The target, a VOC domain-containing protein from Nostoc: MVQTQTINRLKELQKVTDIRHINLIVRDIEVTWEFYQRVLGLVYKYHMTETKIVAAFNDYEFFLEEVRDWPGENPNFHIGLRTTPDKVYEWAEHLASLEVPLVCGNNPVAEVYALPNTGRVALYFRDPDGTMIEIYSPE

The starting design, an 83-residue minibinder: PTEEELAAEHHRTMKQAHRVRRRLEAVEARERARNGAASASNPPAALAYKAELLVLFRQARVVLRALGLDTTYAEQQIRELSQ

Co-folded model of the target and the binder:
């Protein structure tokens, strides 16, 4: 009874609540901004402070915050960009043209990988601070 | 000016503020190492960098207002640097 009412309330809150940004801790905001602008086409919006850039991928915002005591990379953290199978290959050609190497991530090889019999295609690469980006098609 | 031109000006202004802040901090760190933590004086280079930051944040405030964006941080920096 009480759990059911709580679950229903959470579903209603979810309907009017969105995930709209992520804050990335970086070593040099200009290096990372230039990477994302060049590689993913992020649109500069503004500096929140002299050490924090706000940039957009469509309606989603990447906050790039420079810190002096950089904590090191998290090798398994990643951001997933969902698209279609043929667009995954087009993204791969783009990355290759910019000499951005692919990494394995959750794939068995450091290449665009198509999971047999599912239509799922994915690639992984890293930003200058080691943050992993996945571009994928679910099927 | 277009919104795109204003955003580019804001970006240039804040890139410069970032550079000047790093130089100010380096000067202050050298002064602290030379004179110890008890030093309250501002060396001449630090005063020059603070004056430059004040100009940059006043510029940032103008551009942020033109873009309809939040000026709170620029206002805070202007207050602190004006002391």
């Amino acid at each position: 009874m009480v759990q059911t009412q709580t679950i229903n309330r959470l579903k209603e809150l979810q309907k009017v609540t969105d995930i709209r940004h992520i804050n990335l801790i970086v070593r040099d905001i200009e290096v990372t901004w230039e990477f994302y602008q060049r590689v993913l086409g992020l649109v500069y919006k503004y500096h929140m402070t002299e050490t924090k850039i706000v940039a957009a991928f469509n309606d989603y915002e990447f906050f790039l915050e420079e810190v002096r005591d950089w904590p090191g990379e998290n090798p398994n953290f990643h951001i997933g960009l969902r698209t279609t199978p043929d667009k995954v290959y087009e993204w791969a050609e783009h990355l290759a043209s910019l000499e951005v190497p692919l990494v394995c991530g959750n794939n068995p090889v450091a290449e665009v990988y198509a999971l047999p019999n599912t239509g799922r295609v994915a690639l992984y690469f890293r930003d200058p601070d080691g943050t992993m980006i996945e571009i994928y098609s679910p099927e | 000016p277009t919104e795109e031109e204003l955003a580019a000006e804001h970006h240039r202004t804040m890139k410069q503020a970032h550079r000047v802040r790093r130089r100010l901090e380096a000067v202050e760190a050298r002064e602290r190492a030379r004179n110890g933590a008890a030093s309250a004086s501002n060396p001449p280079a630090a005063l020059a960098y603070k004056a430059e930051l004040l100009v940059l944040f006043r510029q940032a405030r103008v551009v942020l207002r033109a873009l309809g964006l939040d000026t709170t941080y620029a206002e805070q920096q202007i207050r602190e640097l004006s002391q």

The site on the target had an aromatic side, formed by helix residue Trp33 and strand residues Tyr44, Tyr46 and His47, and an acidic side, formed by Asp28, Glu30, Glu50 and Glu66, with Arg68 nearby. The binder laid helix 1 across both, supported by Leu69 from a loop and Tyr73 from helix 3.

All structures and binding outcomes described here were predicted, not measured. Each candidate was made from the template, the best design so far, and compared with it.

## Candidate 1: A7T/M14W

Two mutations were made in binder helix 1, A7T/M14W, and the predicted outcome was improved binding. Thr7 rested against target Tyr44, which alanine had only grazed. Trp14 covered the same target residues as methionine had, His47, Thr49 and Glu50, plausibly fitting them better with its broad ring. Binder His18 and Arg21 also gained packing, while His11 lost its hydrogen bond to target Glu30. Neither mutation was tested alone, and both entered the template.

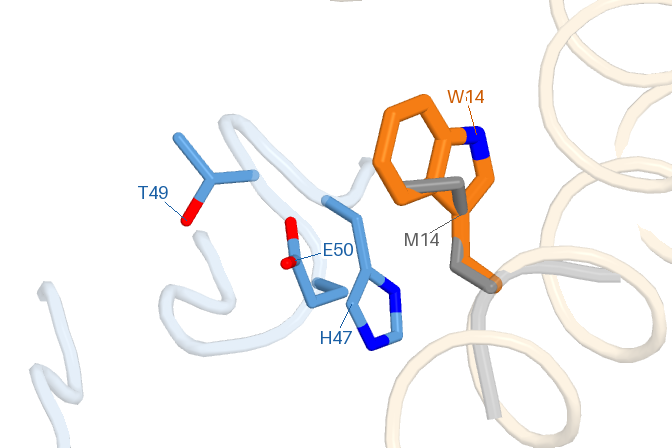
M14W beside target His47, Thr49 and Glu50, with the old side chain in gray, the new one in orange and target residues in blue. The close-ups each come from a single predicted structure, whose polar contacts are dashed; the text goes by what most predictions agree on, which may be fewer bonds.

## Candidate 2: E25M

When E25M was introduced, predicted binding held steady. Glu25, further along helix 1, had formed a salt bridge with target Arg68, and methionine lay against that arginine instead. The charge pair therefore seemed dispensable, at least when packing replaced it. The template kept Glu25.

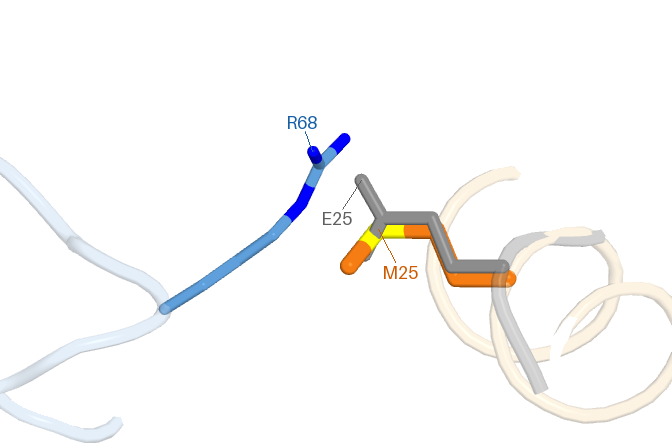
E25M beside target Arg68.

## Candidate 3: K15L/R22K

The K15L/R22K variant was compared with the template, and its computed binding was worse. Leu15 still touched target Glu30 but lacked lysine's complementary charge. Lys22 preserved the arginine's salt bridges to target Asp28 and Glu66. Elsewhere, binder Arg19 gained a bridge to target Glu30, and binder Arg21 lost packing against target Glu50. The missing charge at position 15 may have mattered, and neither mutation was kept.

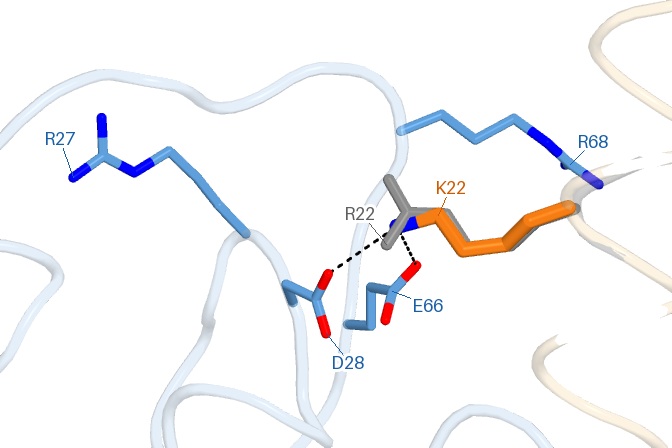
R22K with target Arg27, Asp28, Glu66 and Arg68.

## Candidate 4: K15L/E25R

The binder received K15L/E25R, and the result was a decline in predicted binding. Leu15 again placed a hydrocarbon beside target Glu30, while Arg25 turned the salt bridge with target Arg68 into a meeting of like charges. Binder Arg22 lost its bridge to target Glu66, although binder Arg19 gained one to Glu30. Either mutation could have spoiled the charge match, and both were discarded.

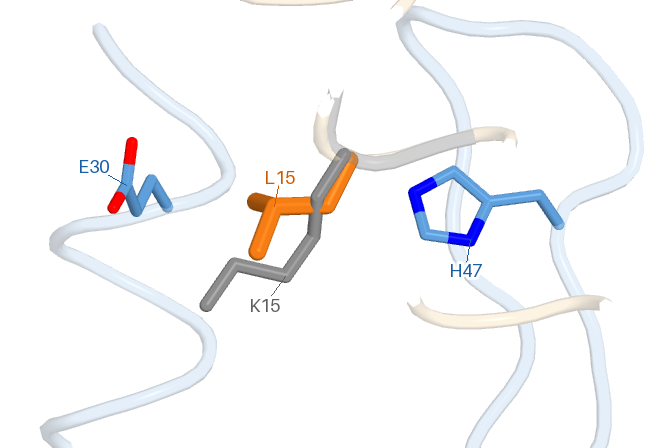
K15L with target Glu30 and His47.

## Candidate 5: H10N/H11R/E25K/F57A

Introducing H10N/H11R/E25K/F57A gave looser binding in the model. Asn10 gave up histidine's packing against target Tyr44 and Tyr46 and its hydrogen bond to the His47 backbone. Arg11 gained a salt bridge to target Glu30 but left target Trp33. Lys25 lost the link to target Arg68, and Ala57 in helix 2 lost a marginal contact with target Glu50. No single cause could be assigned, and the template stood.

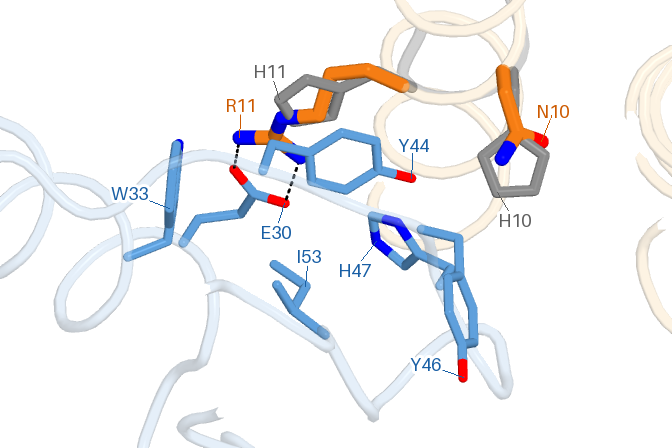
H11R and H10N among target Glu30, Trp33, Tyr44, Tyr46 and His47.

## Candidate 6: H18Q/E25D

Set against the template, H18Q/E25D was predicted to bind worse. Gln18 retained the hydrogen bond to target Glu66 and contact with Glu50, but lost the ring's packing against target Ile29, Thr51 and Glu66. Asp25 still paired with target Arg68, so the sparser packing at position 18 seemed the likelier cause. The pair was dropped.

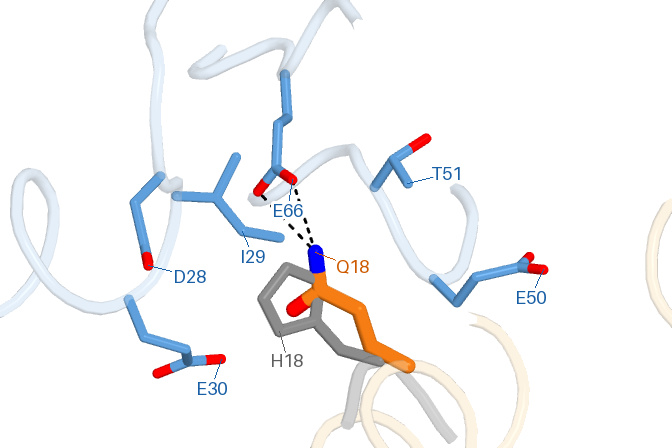
H18Q among target Ile29, Glu50, Thr51 and Glu66.

## Candidate 7: A17R

A single mutation, A17R, was made in helix 1, and predicted binding fell sharply. Ala17 had only brushed target Glu50. Arginine might seem a natural partner for that carboxylate, but the binder could no longer be placed reliably on the target. Crowding was possible, though there were no dependable contacts to show it. The mutation was rejected.

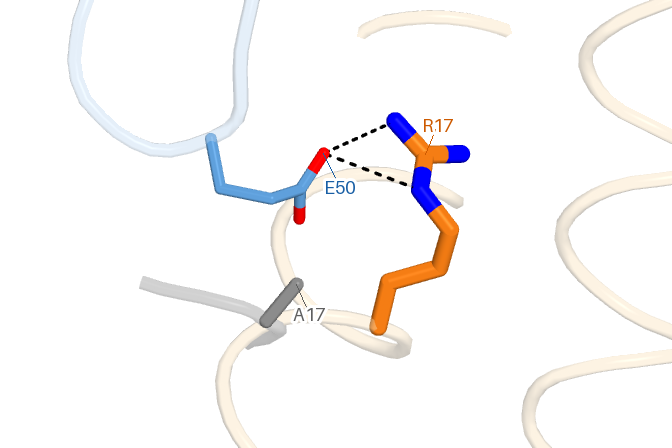
A17R beside target Glu50.

## Candidate 8: E25A/Y73F

With E25A/Y73F introduced, modelled binding became much looser. Phe73 lay against target Thr49 and Glu50 as tyrosine had, but had no hydroxyl to hydrogen bond with Glu50. Ala25 lost contact with target Arg68. The tolerance of E25M pointed toward the hydroxyl as a cause, although alanine also lacked methionine's packing. Neither mutation was retained.

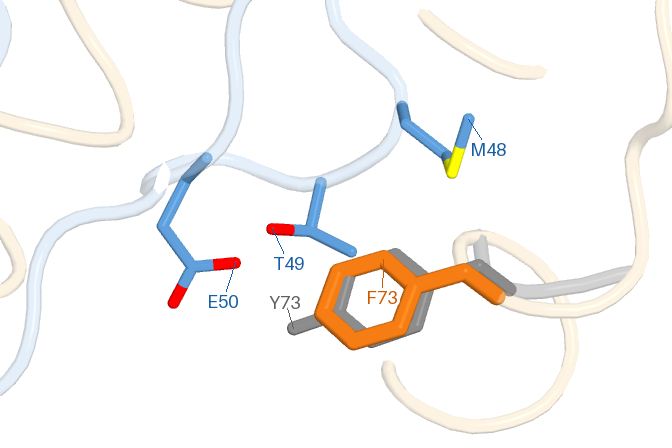
Y73F with target Met48, Thr49 and Glu50.

## Candidate 9: H10N

The H10N variant was assessed against the template, and its predicted binding was better. Asn10 only skimmed target Tyr44 and Tyr46, where histidine had packed, and the hydrogen bond to the target His47 backbone disappeared. Binder Arg22 also lost its bridge to target Glu66, so the contacts did not explain the gain. H10N joined the template, showing that an unfavorable group such as candidate 5 can conceal a useful mutation.

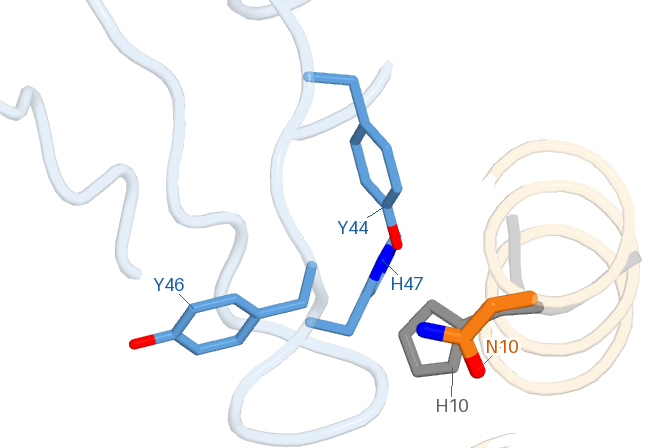
H10N with target Tyr44, Tyr46 and His47.

## Candidate 10: H11F

The mutation H11F was made, and the computed outcome was a large decline in binding. Phenylalanine met target Trp33 and Tyr44, as histidine had, but its neighbors' contacts shifted. Binder Trp14, Lys15 and His18 lost packing against target Thr49, Glu30 and Glu50, respectively. Binder Asn10 gained hydrogen bonds and Trp14 reached target Ile29, apparently without compensating. The larger ring may have altered how the helix sat. The template was unchanged.

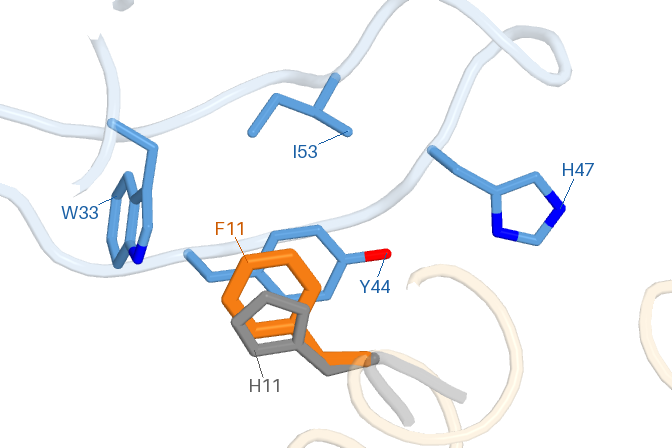
H11F with target Trp33, Tyr44, His47 and Ile53.

## Candidate 11: P43S

Introducing P43S left predicted binding about level. Neither proline nor serine made a lasting contact with the target from this binder loop, consistent with a position outside the interface. Pro43 stayed.

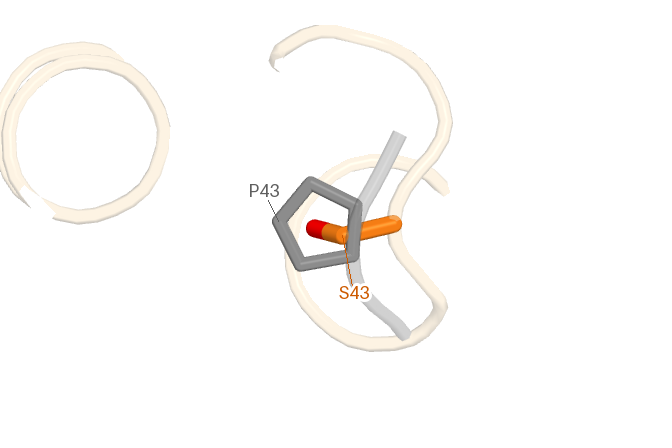
P43S, with no target residue near enough to be drawn.

## Candidate 12: W14F

Compared with the template, W14F was predicted to bind worse. Phenylalanine reached the same target residues, His47, Thr49 and Glu50, and binder Asn10 and Arg22 even gained polar contacts. The partners alone thus gave no explanation, though the smaller ring probably covered them less fully. Trp14 was retained.

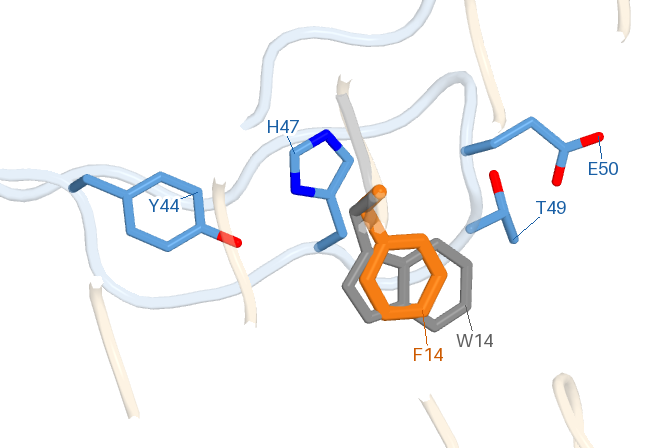
W14F with target Tyr44, His47, Thr49 and Glu50.

## Candidate 13: H11F/A17I/H18R/L64Q

Four mutations were made together, H11F/A17I/H18R/L64Q, and predicted binding improved. Where His18 had hydrogen bonded to target Glu66, Arg18 formed salt bridges with target Asp28, Glu30 and Glu66, its long, positive side chain suiting the acidic cluster. Ile17 settled against target Glu50, which alanine had scarcely reached. Phe11 added target His47 to its contacts with Trp33 and Tyr44, and Gln64 in helix 2 came just within reach of the same histidine. Binder Arg22 lost its bridge to target Asp28.

All four entered the template, with no way to divide the credit. Since H11F alone had been strongly unfavorable, its effect appeared to depend on its neighbors.

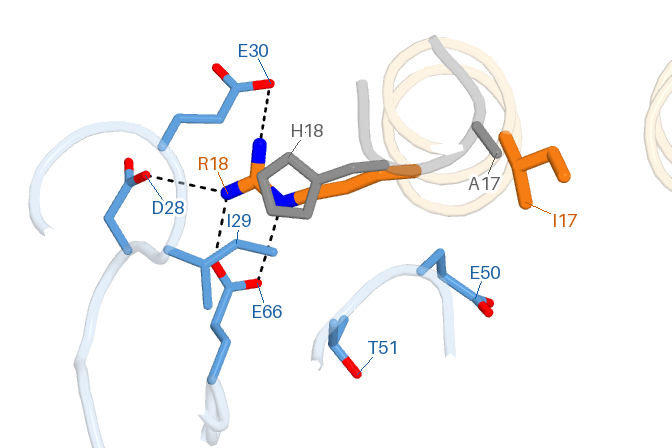
H18R and A17I among target Asp28, Ile29, Glu30, Glu50 and Glu66.

## Candidate 14: F11L/W14Y/R21S/E25D

When F11L/W14Y/R21S/E25D was introduced, modelled binding loosened. Leu11 kept contact with target Tyr44 but lost Trp33 and His47, and Ser21 gave up the salt bridge to target Glu50. Tyr14 and Asp25 held their predecessors' partners. Every side chain had become smaller, suggesting a cumulative loss of coverage, and the set was discarded.

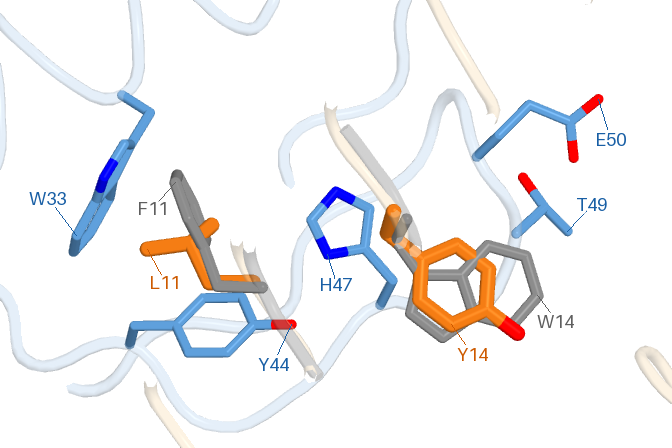
W14Y and F11L among target Trp33, Tyr44, His47, Thr49 and Glu50.

## Candidate 15: N10M/R18Y

The N10M/R18Y variant was weighed against the template, and its predicted binding was far worse. No trustworthy arrangement of the complex emerged, so the new contacts were unknown. Methionine was unlikely to reproduce Asn10's hydrogen bond to target Tyr44, and neutral tyrosine could not replace Arg18's salt bridges. Either loss may have contributed, and the template stood.

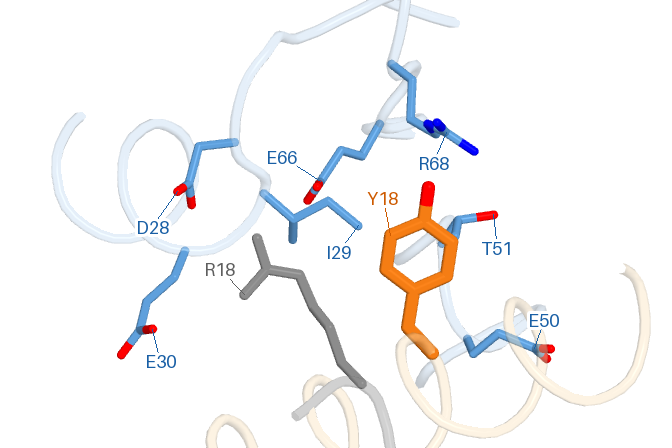
R18Y among target Asp28, Glu30, Glu50 and Glu66.

## Candidate 16: I17F

The binder was given I17F, and the outcome was a steep decline in predicted binding. Phe17 touched target Glu50 as isoleucine had, but binder Tyr73 lost its packing against that residue. Together with A17R, this suggested limited room at position 17, enough for isoleucine but not for a long chain or a ring. Ile17 remained.

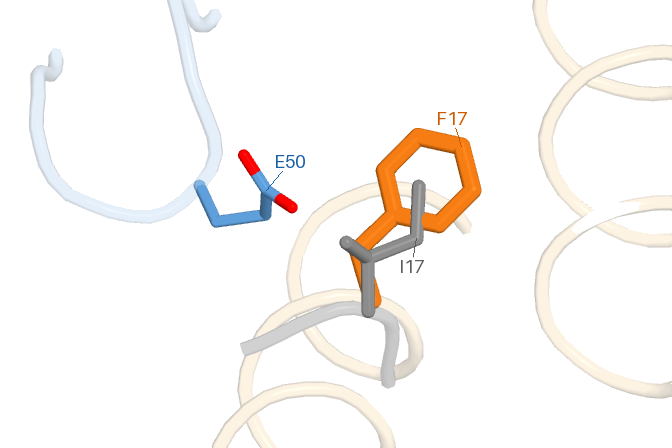
I17F beside target Glu50.

## Candidate 17: E3R/F11Y

Introducing E3R/F11Y produced essentially steady binding in the model. Binder position 3 made no persistent target contact with either charge. Tyr11 matched phenylalanine's packing against target Trp33, Tyr44 and His47, so the added hydroxyl appeared to be tolerated. Neither mutation was adopted.

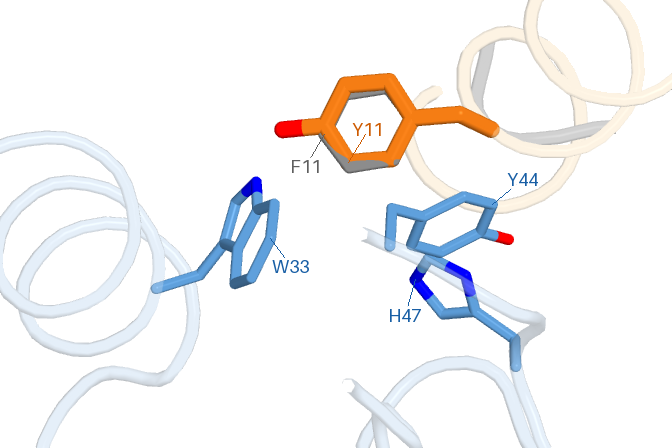
F11Y with target Trp33, Tyr44 and His47.

## Candidate 18: Y73M

Judged against the template, Y73M had worse predicted binding. Methionine kept contact with target Thr49 but lost both the packing and the hydrogen bond with target Glu50, and binder Arg18 also drew away from that glutamate. As in candidate 8, tyrosine's combination of ring and hydroxyl seemed hard to replace. Tyr73 was kept.

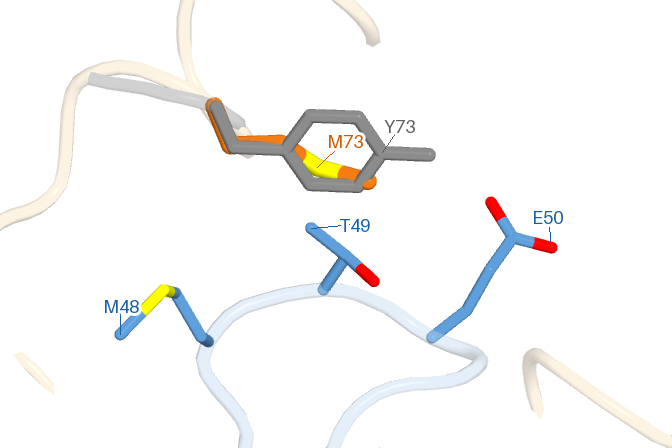
Y73M with target Met48, Thr49 and Glu50.

## The final design

The best design was candidate 13: PTEEELTAENFRTWKQIRRVRRRLEAVEARERARNGAASASNPPAALAYKAELLVLFRQARVVQRALGLDTTYAEQQIRELSQ

It carried A7T/H10N/H11F/M14W/A17I/H18R/L64Q and was predicted to bind far better than the starting design, with a confidently modelled interface.

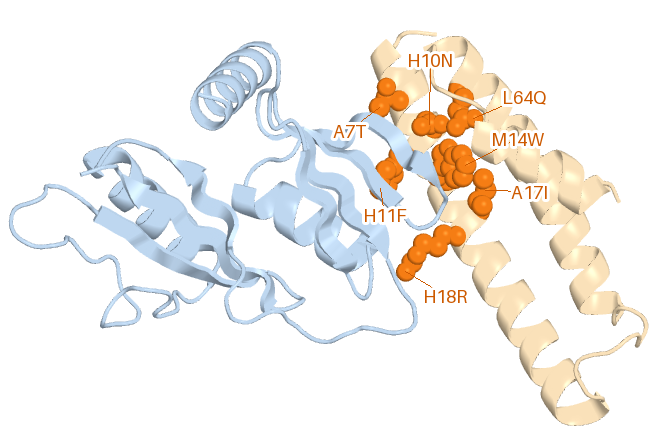
The final complex, with the target in pale blue, the binder in pale orange and side chains that differ from the start as orange spheres.

## What the target wants

The predictions favored a helix matched to both sides of the site. On the aromatic side, they favored tryptophan at binder position 14 and asparagine over histidine at 10, with binder Thr7 and Leu69 resting on target Tyr44 and Tyr46. Phenylalanine or tyrosine suited position 11, but this was seen only alongside Ile17, Arg18 and Gln64.

On the acidic side, the favored design placed Arg18 among target Asp28, Glu30 and Glu66, with binder Lys15 beside Glu30. It surrounded target Glu50 with binder Ile17 for packing, Arg21 for a salt bridge and Tyr73 for a hydrogen bond. Position 25 accepted glutamate or methionine opposite target Arg68.

The predictions argued against arginine or phenylalanine at binder position 17, a smaller ring at 14 and replacement of Tyr73. Less certainly, because these mutations came only in combinations, they also disfavored adding positive charge at 25 or removing it from 15, 18 or 21.